User: The target is thioredoxin from Opitutaceae.

Target sequence: MESTSSLVSHATVADFASVALDASADRLVLVDFWAGWCGPCKAMSPVLDEIASTHPDTVKVVKVDVDSEQKLALDHGIRALPTLLLIKDRAVVKQLVGLQSAAAISEAVAAA

Starting nanobody, numbered sequentially like the target: EVQLVESGGGLVQAGGSLRLSCVASGIISGLLGVAWYRQPPGNERDWVATIYSKGTLYADSVKGRFTVSRDNAKNTLYLQMNSLEPEDTATYYCWDMQNFIWGQGTLVTVSS

Structure prediction before any mutation:
């Protein structure tokens, strides 16, 4: 049985290409830009955990702590938290800004 | 209800200094995730700096000249601007990246 850590990865600037971009050839990658001091970010985390656990073959969640990875957030133009990037075939296909419901994320995933 | 109010703008000669204040009302996590932006006349808002818990990130154009600091007891974020150039002329705004709130702005004019 896989642990929750294998369904949700944490990325740094050093491994982002591997864990998010390369992985997006096989699954839709949801990149969650968050911070530990960000209340709305913490509220969205269990929604993303549920989506990853429910769709393990088609969806991967990658989390980026903007407090630790300030350059990665800057390079992706992240101006608000939380921000969710949907990445497919190494390209950002959708951006959701702010706290999102499970329904909103599921709709974005289905449309991607 | 979070509000941000900027102050301290004015006219200053090139080479001069100015300190801007951004007073927050409402609940902000130690002013973390609050950023300074500026909007030069006739242009888009440009990112200046963002305060994170692990440090402050600055735009290359202001690095070494501008310094962000905070006074959590007063719920105030500061922008110390040194070695000002005419290109620094802009309306300066605070932005709270988790509450999606802009301040009203404070105008800085740098004359040559």
């Amino acid at each position: 049985m896989e642990s929750t850590s294998s369904l949700v990865s944490h990325a740094t600037v050093a491994d982002f290409a591997s864990v998010a971009l390369d992985a997006s050839a096989d699954r839709l990658v949801l990149v969650d830009f968050w911070a530990g001091w960000c209340g709305p970010c913490k509220a969205m985390s269990p929604v993303l955990d549920e989506i990853a656990s429910t769709h393990p073959d088609t969806v991967k969640v990658v989390k980026v702590d903007v407090d630790s990875e300030q350059k990665l957030a800057l390079d992706h133009g992240i101006r608000a938290l939380p921000t969710l990037l949907l990445i497919k075939d190494r390209a950002v296909v959708k951006q959701l800004v702010g706290l999102q419901s499970a329904a909103a994320i599921s709709e974005a995933v289905a449309a991607a | 209800e979070v509000q941000l109010v900027e102050s301290g703008g004015g006219l200053v000669q090139a080479g001069g200094s100015l300190r801007l204040s951004c007073v927050a009302s409402g609940i902000i996590s130690g002013l973390l995730g609050v950023a300074w932006y500026r909007q030069p006349p006739g242009n888009e808002r440009d990112w200046v700096a963002t305060i994170y818990s692990k440090g402050t990130l600055y735009a290359d154009s202001v690095k070494g000249r501008f310094t962000v600091s905070r006074d959590n007891a007063k719920n105030t974020l500061y922008l110390q601007m040194n070695s000002l150039e005419p290109e620094d002329t802009a309306t300066y705004y605070c932005w709270d990246m988790q509450n999606f709130i802009w301040g009203q702005g404070t105008l800085v004019t740098v004359s040559s």

All structures and binding outcomes here are computed predictions, not measurements.

Is binding better after L32Y+L57V+N99R, or not?

Reply: Better, the model predicts. In CDR1, Tyr32 rests against the target's Trp37 as leucine did, and an aromatic ring may suit that indole better. In CDR2, Leu57 lay against the target's Gln70 and Leu74, while the shorter Val57 only grazes Gln70. CDR3 position 99 makes no lasting contact either way, and the binder's Tyr52 loses the target's Asp67. These contacts don't explain the gain, but all three mutations carry forward.

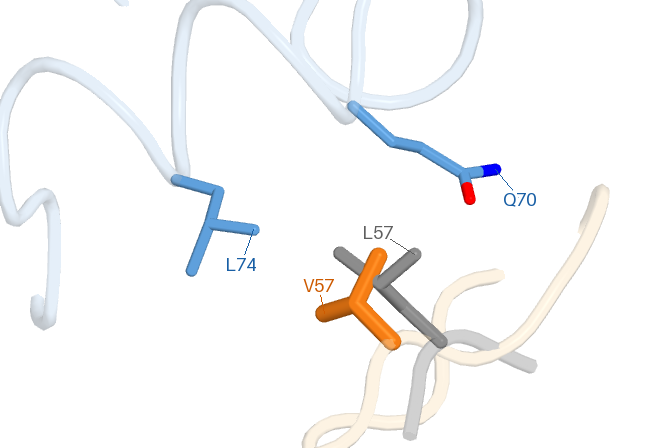
L57V beside the target's Gln70 and Leu74, with the old side chain gray, the new one orange and target residues blue. Each close-up shows one of several predicted models, with close polar atoms joined by dashes; the description keeps to bonds found in a majority of the models.

User: Characterise the binding outcome of S53H+Q98M.

Reply: Predicted binding is essentially unchanged. His53 in CDR2 keeps the backbone hydrogen bond to the target's Asp67 but loses the one from serine's hydroxyl. Met98 in CDR3 meets the target's Trp37 and Cys38, as glutamine did. That hydroxyl bond may be dispensable, or methionine may offset its loss. Neither mutation is kept.

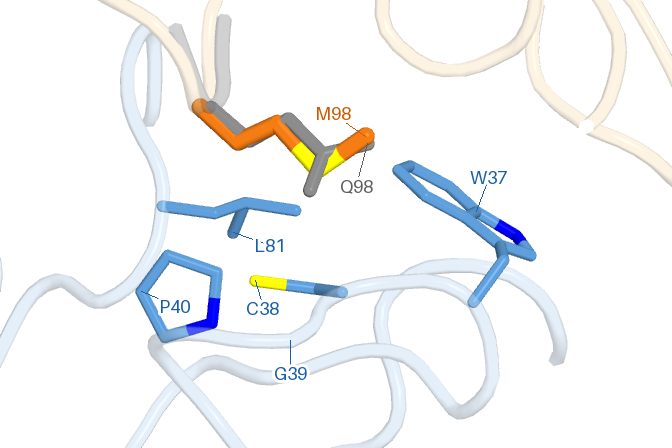
Q98M with the target's Trp37, Cys38 and Pro40.

User: Give me a call on Y52R+S53V: keep or cut?

Reply: Cut; predicted binding worsens sharply, and the model cannot place the binder reliably. Tyr52 in CDR2 lay against the target's Val66 and Gln70, and Ser53 hydrogen-bonded to its Asp67. A flexible, charged arginine may replace the ring poorly, and valine has no hydroxyl to offer.

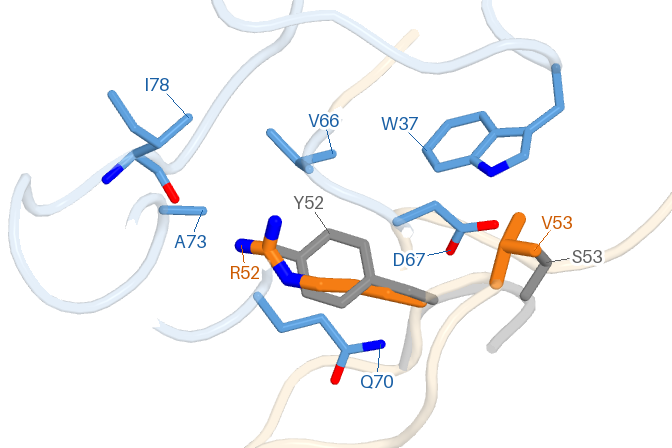
Y52R+S53V laid onto the earlier pose, near the target's Val66, Asp67 and Gln70.

User: Is V34M+Q98V bad news for binding?

Reply: No, it's predicted to be good news. Val98 keeps glutamine's contacts with the target's Trp37 and Cys38 and adds Pro40. A compact nonpolar side chain plausibly suits that hydrophobic patch. CDR1 position 34 has no stable target contact before or after, though it could act indirectly. Both mutations join the best design so far.

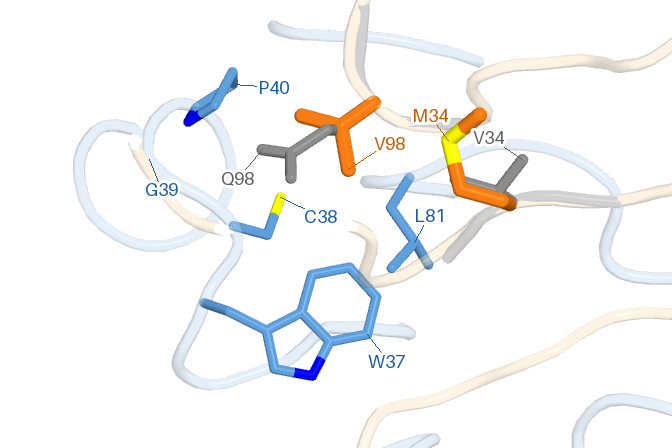
Q98V+V34M with the target's Trp37, Cys38 and Pro40.

User: Relative to the best design so far, is G33F+M97A a tighter or a looser binder?

Reply: Much looser in the prediction, with no trustworthy pose. Met97 in CDR3 lay along the target's Arg79, Ala80 and Leu81, with a backbone hydrogen bond to Leu81. Alanine would give up most of that packing. Gly33 in CDR1 just brushed the target's Trp37, and a ring there may not fit.

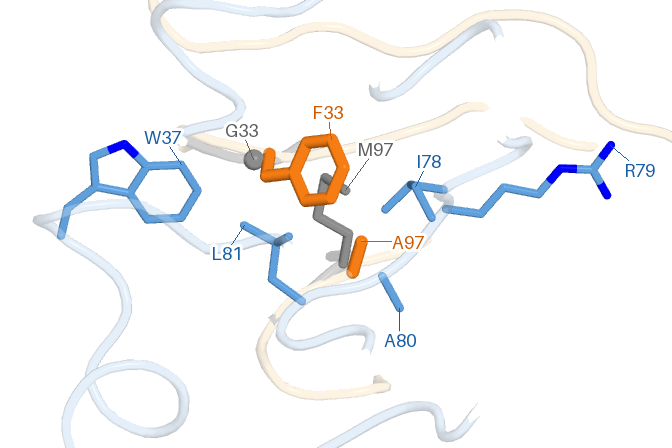
M97A+G33F with the target's Trp37, Arg79, Ala80 and Leu81.

User: Claim: Y32R+Y52L and the best design so far bind about equally. True or false?

Reply: False; the mutant is predicted to bind worse. Arg32 still meets the target's Trp37, and Leu52 keeps tyrosine's partners, Trp37, Val66 and Gln70, while adding Asp67. The binder's Lys54 gains a hydrogen bond to the target's Ser68, and Val57 settles against its Gln70. Extra contacts don't help here, perhaps because the two lost rings fitted better.

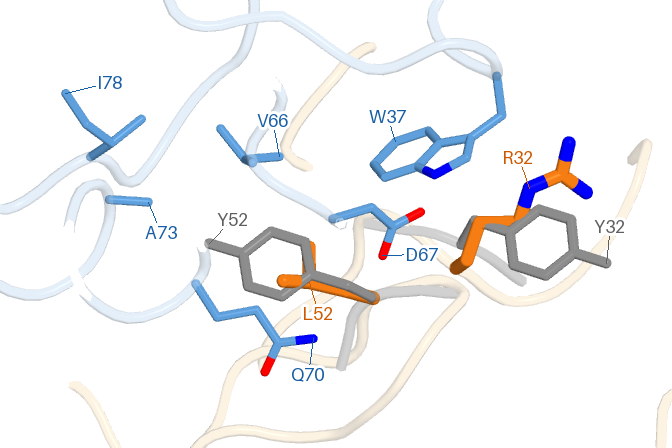
Y52L+Y32R with the target's Trp37, Val66, Asp67 and Gln70.

User: Is binding better after V57I+W95I?

Reply: No, it's predicted to be far worse, and the binder's placement becomes uncertain. Trp95 in CDR3 hydrogen-bonded to the backbone of the target's Arg79, which isoleucine's side chain cannot do. That seems the likelier cause, since Val57 only skimmed the target's Gln70, but the two aren't separated.

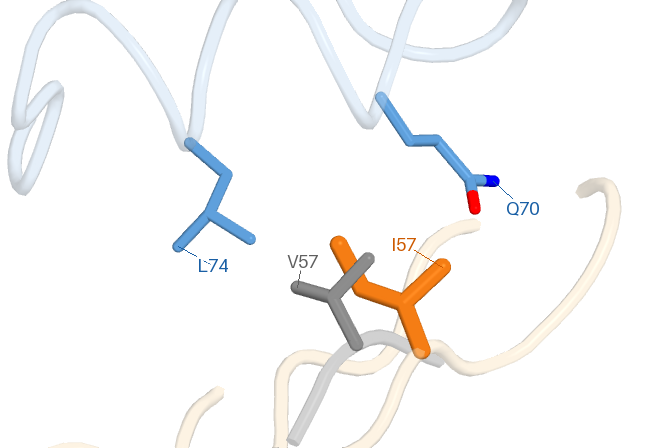
V57I beside the target's Gln70 and Leu74.

User: How would you characterise binding with T56S+F100Q?

Reply: Improved, according to the model. Ser56 in CDR2 grazes the target's Gln70 as threonine did. Phe100 in CDR3 touched the target's Ala80, Val97 and Gly98, whereas Gln100 keeps only Ala80. Meanwhile the binder's Ser53 gains contact with the target's Trp37, so the binder may seat a little differently. Both mutations carry forward.

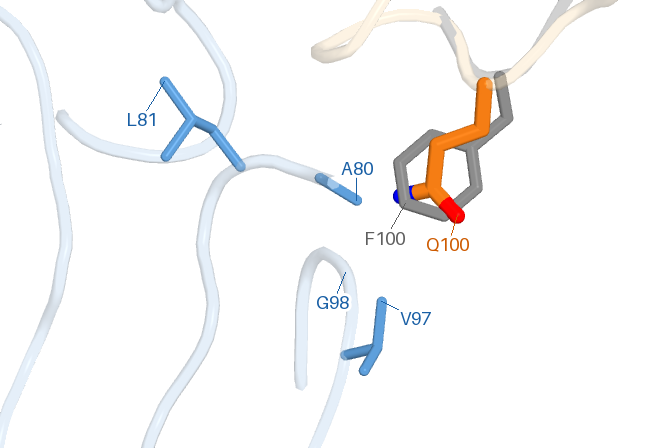
F100Q with the target's Ala80, Val97 and Gly98.

User: Keep or cut Y32A+G55D+V98H?

Reply: Cut; predicted binding falls steeply. Ala32 no longer holds the target's Trp37, and His98 retains Trp37 but loses Cys38 and Pro40. In CDR2, Asp55 drops glycine's faint touch on the target's Gln70. The binder's Ser53 also leaves Trp37, and its Lys54 loses both packing and a backbone hydrogen bond with the target's Asp67. The thinner cover around Trp37 probably contributes.

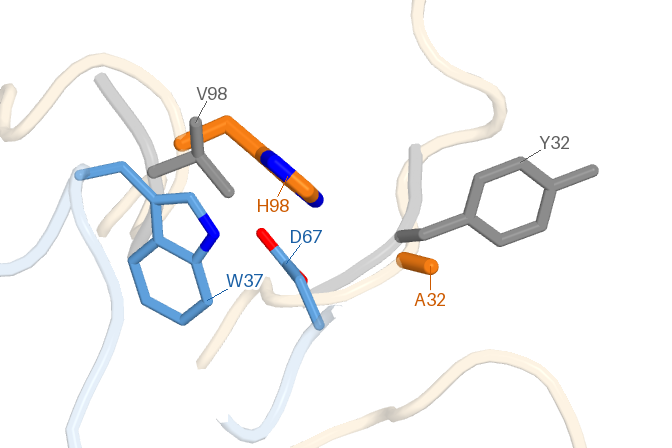
V98H+Y32A near the target's Trp37 and Asp67, with the old binder laid onto the new pose.

User: Is Y52W+M97R bad news?

Reply: Yes, very bad news in the prediction, which finds no dependable pose. Tyr52 fitted among the target's Trp37, Val66 and Gln70, where tryptophan may be too large. Met97 lay against the target's Arg79 and Ala80, so arginine would bring one positive charge near another.

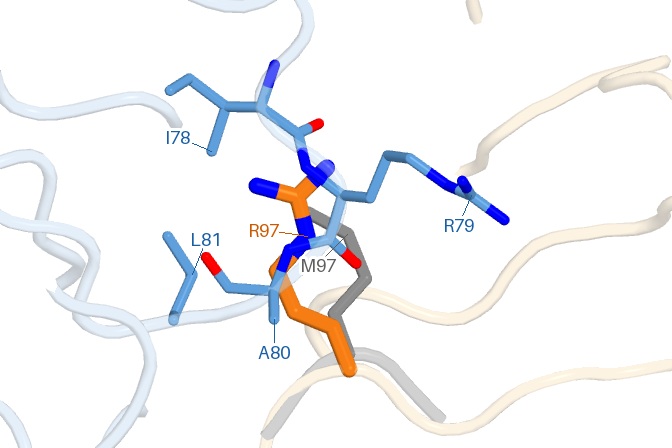
M97R laid onto the earlier pose, beside the target's Arg79, Ala80 and Leu81.

User: Does G33V+Y52L+S56G bind tighter or looser than the best design so far?

Reply: Far looser, the model predicts, and it cannot settle on a complex. Leu52 still allowed a pose when paired with Arg32, which points suspicion at the other mutations. Valine may crowd the spot where Gly33 approached the target's Trp37, and glycine may loosen CDR2 where Ser56 brushed its Gln70.

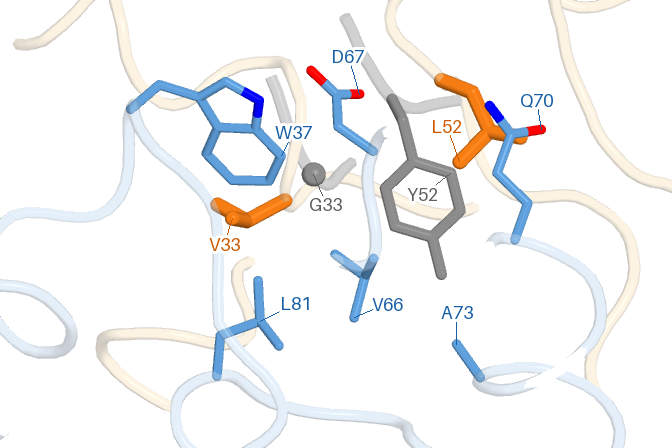
Y52L+G33V laid onto the earlier pose, near the target's Trp37, Val66 and Gln70.

User: True or false: Y52L+Q100N binds about as well as the best design so far.

Reply: False; predicted binding is much worse, with no credible pose. Leucine removes the ring that met the target's Trp37, Val66 and Gln70. Asparagine is one carbon shorter than Gln100 and may miss the target's Ala80.

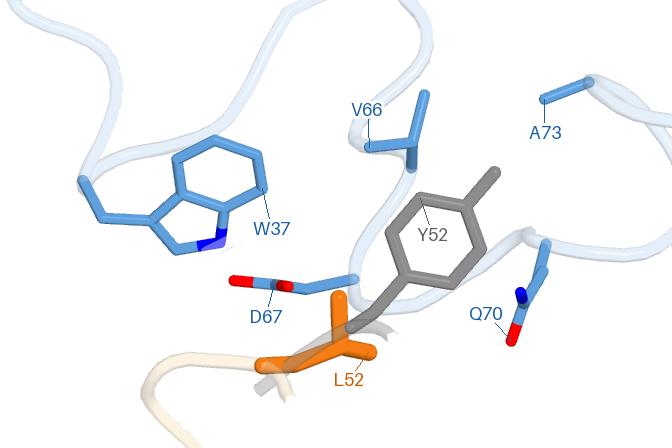
Y52L with the target's Trp37, Val66 and Gln70.

User: Does I28T+Y52L+S56T make binding better, or not?

Reply: It's worse in the prediction. CDR1 position 28 has no lasting target contact either way, and Thr56 loses serine's light touch on the target's Gln70. Leu52 again keeps tyrosine's partners and adds the target's Asp67. The binder's Ser53 trades packing against the target's Trp37 for a hydrogen bond to it, and Lys54 bonds to the target's Ser68. Every Leu52 mutant has fared worse, which suggests the tyrosine matters.

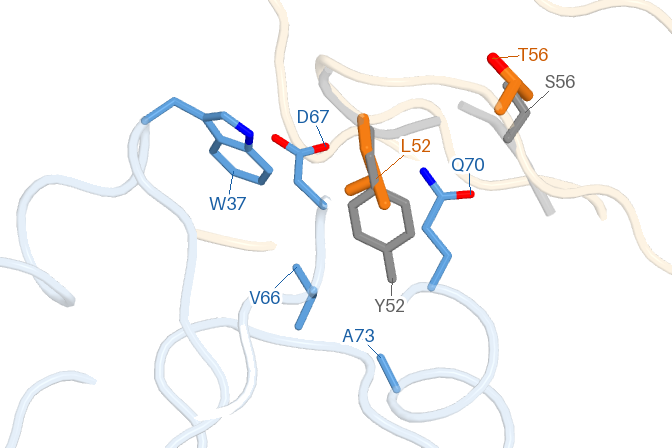
Y52L+S56T with the target's Trp37, Val66, Asp67 and Gln70.

User: Characterise the outcome of S56K+V57D+Q100Y.

Reply: Predicted binding is severely impaired, and the pose is unreliable. Ser56 and Val57 only skimmed the target's Gln70, and Gln100 touched its Ala80. Aspartate may be unwelcome near the target's nonpolar Leu74. Tyrosine's bulk is a weak explanation, since phenylalanine once fitted there.

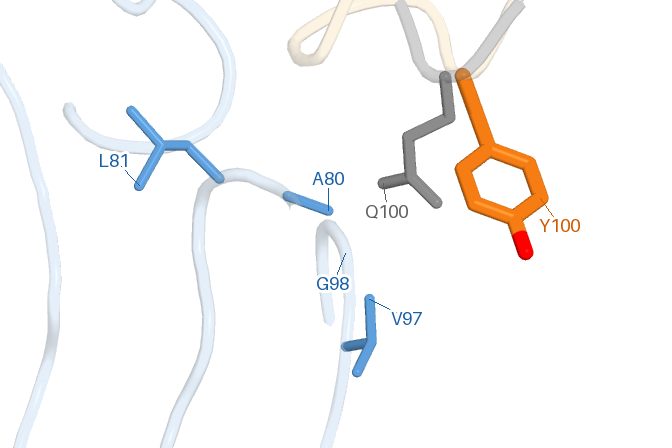
Q100Y laid onto the earlier pose, near the target's Ala80, Val97 and Gly98.

User: What's the call on G33Y+V57M+V98T, keep or cut?

Reply: Cut; the model predicts a large loss and no convincing pose. Tyrosine adds bulk where Gly33 neared the target's Trp37, and methionine lengthens position 57 beside its Gln70. Threonine keeps valine's shape but puts a hydroxyl into the target's patch of Trp37, Cys38 and Pro40. Any of these could contribute.

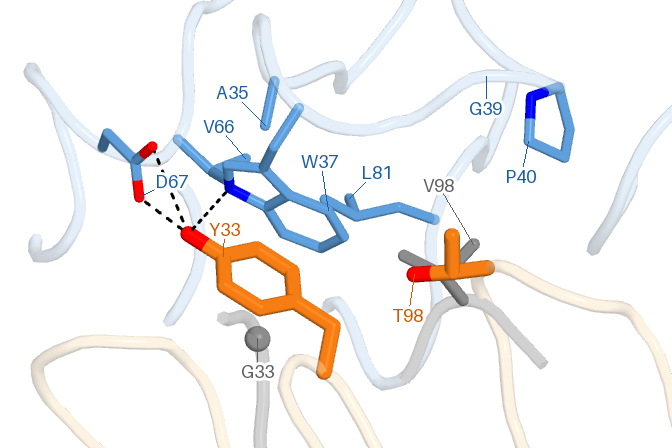
G33Y+V98T with the target's Trp37, Pro40 and Val66.

User: Is V57L+Q100N bad news for binding?

Reply: Yes, predicted binding is far weaker, and the binder has no well-defined position. Leu57 restores a starting residue that once lay against the target's Gln70 and Leu74. That makes Asn100, replacing the glutamine on the target's Ala80, the stronger suspect, though so light a contact hardly explains so large a drop.

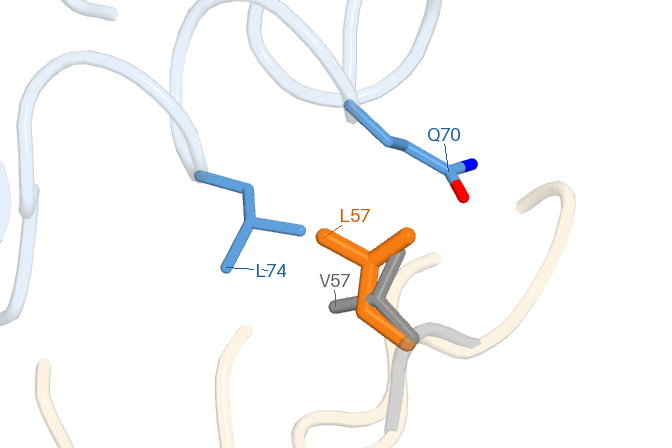
V57L laid onto the earlier pose, beside the target's Gln70 and Leu74.

User: Is G33D+S53N tighter or looser than the best design so far?

Reply: Much looser by prediction, with the docking left uncertain. Ser53 touched the target's Trp37 and bonded through its backbone to Asp67. Histidine was tolerated there earlier, so asparagine's size alone seems an unlikely cause. Aspartate in place of Gly33 would press both bulk and charge toward Trp37.

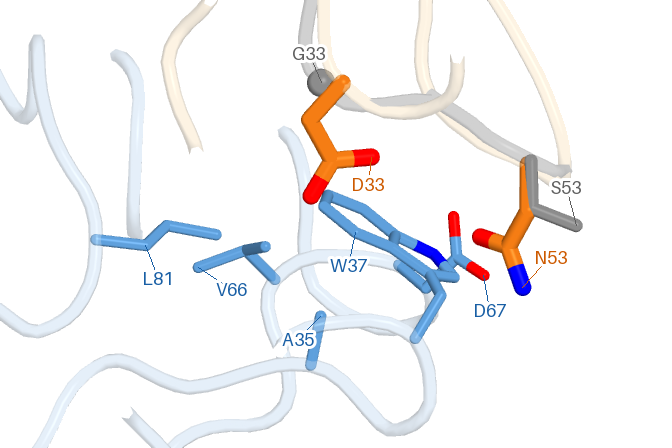
S53N+G33D laid onto the earlier pose, near the target's Trp37 and Asp67.

User: Claim: G33S+K54Y binds about as well as the best design so far. True or false?

Reply: False; it's predicted to bind far worse, without a reliable pose. Lys54 in CDR2 lay against the target's Asp67 and hydrogen-bonded to it through the backbone, and tyrosine removes a positive charge beside that acid. Serine is small, but every replacement of Gly33 has accompanied a large loss, hinting at tight space or a backbone shape that needs glycine.

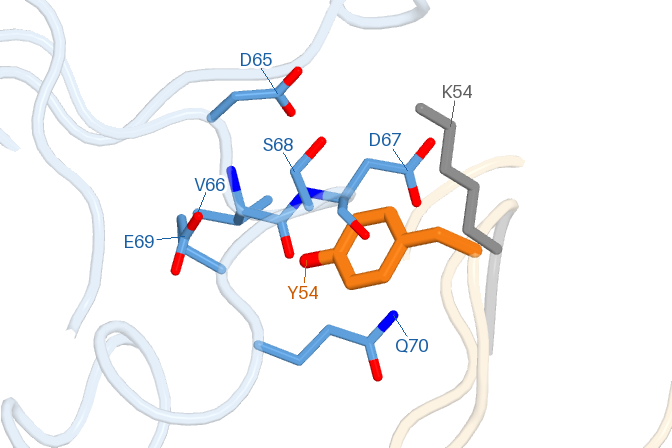
K54Y laid onto the earlier pose, beside the target's Asp67 and Ser68.

User: Which design is best overall, and what does this target want?

Reply: The best carries L32Y+V34M+T56S+L57V+Q98V+N99R+F100Q. It has a confidently modelled interface and is predicted to bind far better than the start.

Final sequence: EVQLVESGGGLVQAGGSLRLSCVASGIISGLYGMAWYRQPPGNERDWVATIYSKGSVYADSVKGRFTVSRDNAKNTLYLQMNSLEPEDTATYYCWDMVRQIWGQGTLVTVSS

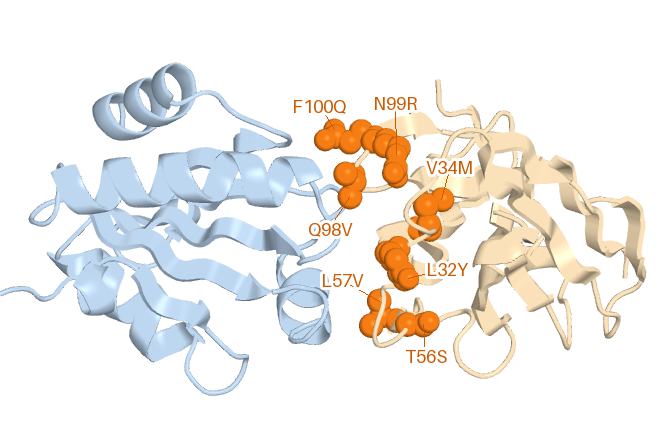
The whole final complex, with the target pale blue, the binder pale orange and side chains that differ from the start as orange spheres.

The predictions favor surrounding the target's Trp37 with aromatic and compact nonpolar side chains: the binder's Tyr32, Tyr52 reaching on to Val66 and Gln70, and Val98 reaching Cys38 and Pro40. At the target's Asp67, they favor backbone hydrogen bonds from the binder's Ser53 and Lys54, with lysine's charge plausibly helping.

Along the target's loop from Arg79 to Leu81, they favor the binder's Trp95 as a hydrogen-bond donor, Met97 for long, uncharged packing and a backbone bond, and Gln100 against Ala80. The framework's Tyr37 and Trp47, never varied, meet the target's Arg79 and Leu74 respectively.

They disfavor any side chain at binder position 33, replacing Tyr32, Tyr52, Trp95 or Met97, asparagine at 100, and moving away from valine at 57 or 98. Because mutations always came in groups, each of these preferences is an inference.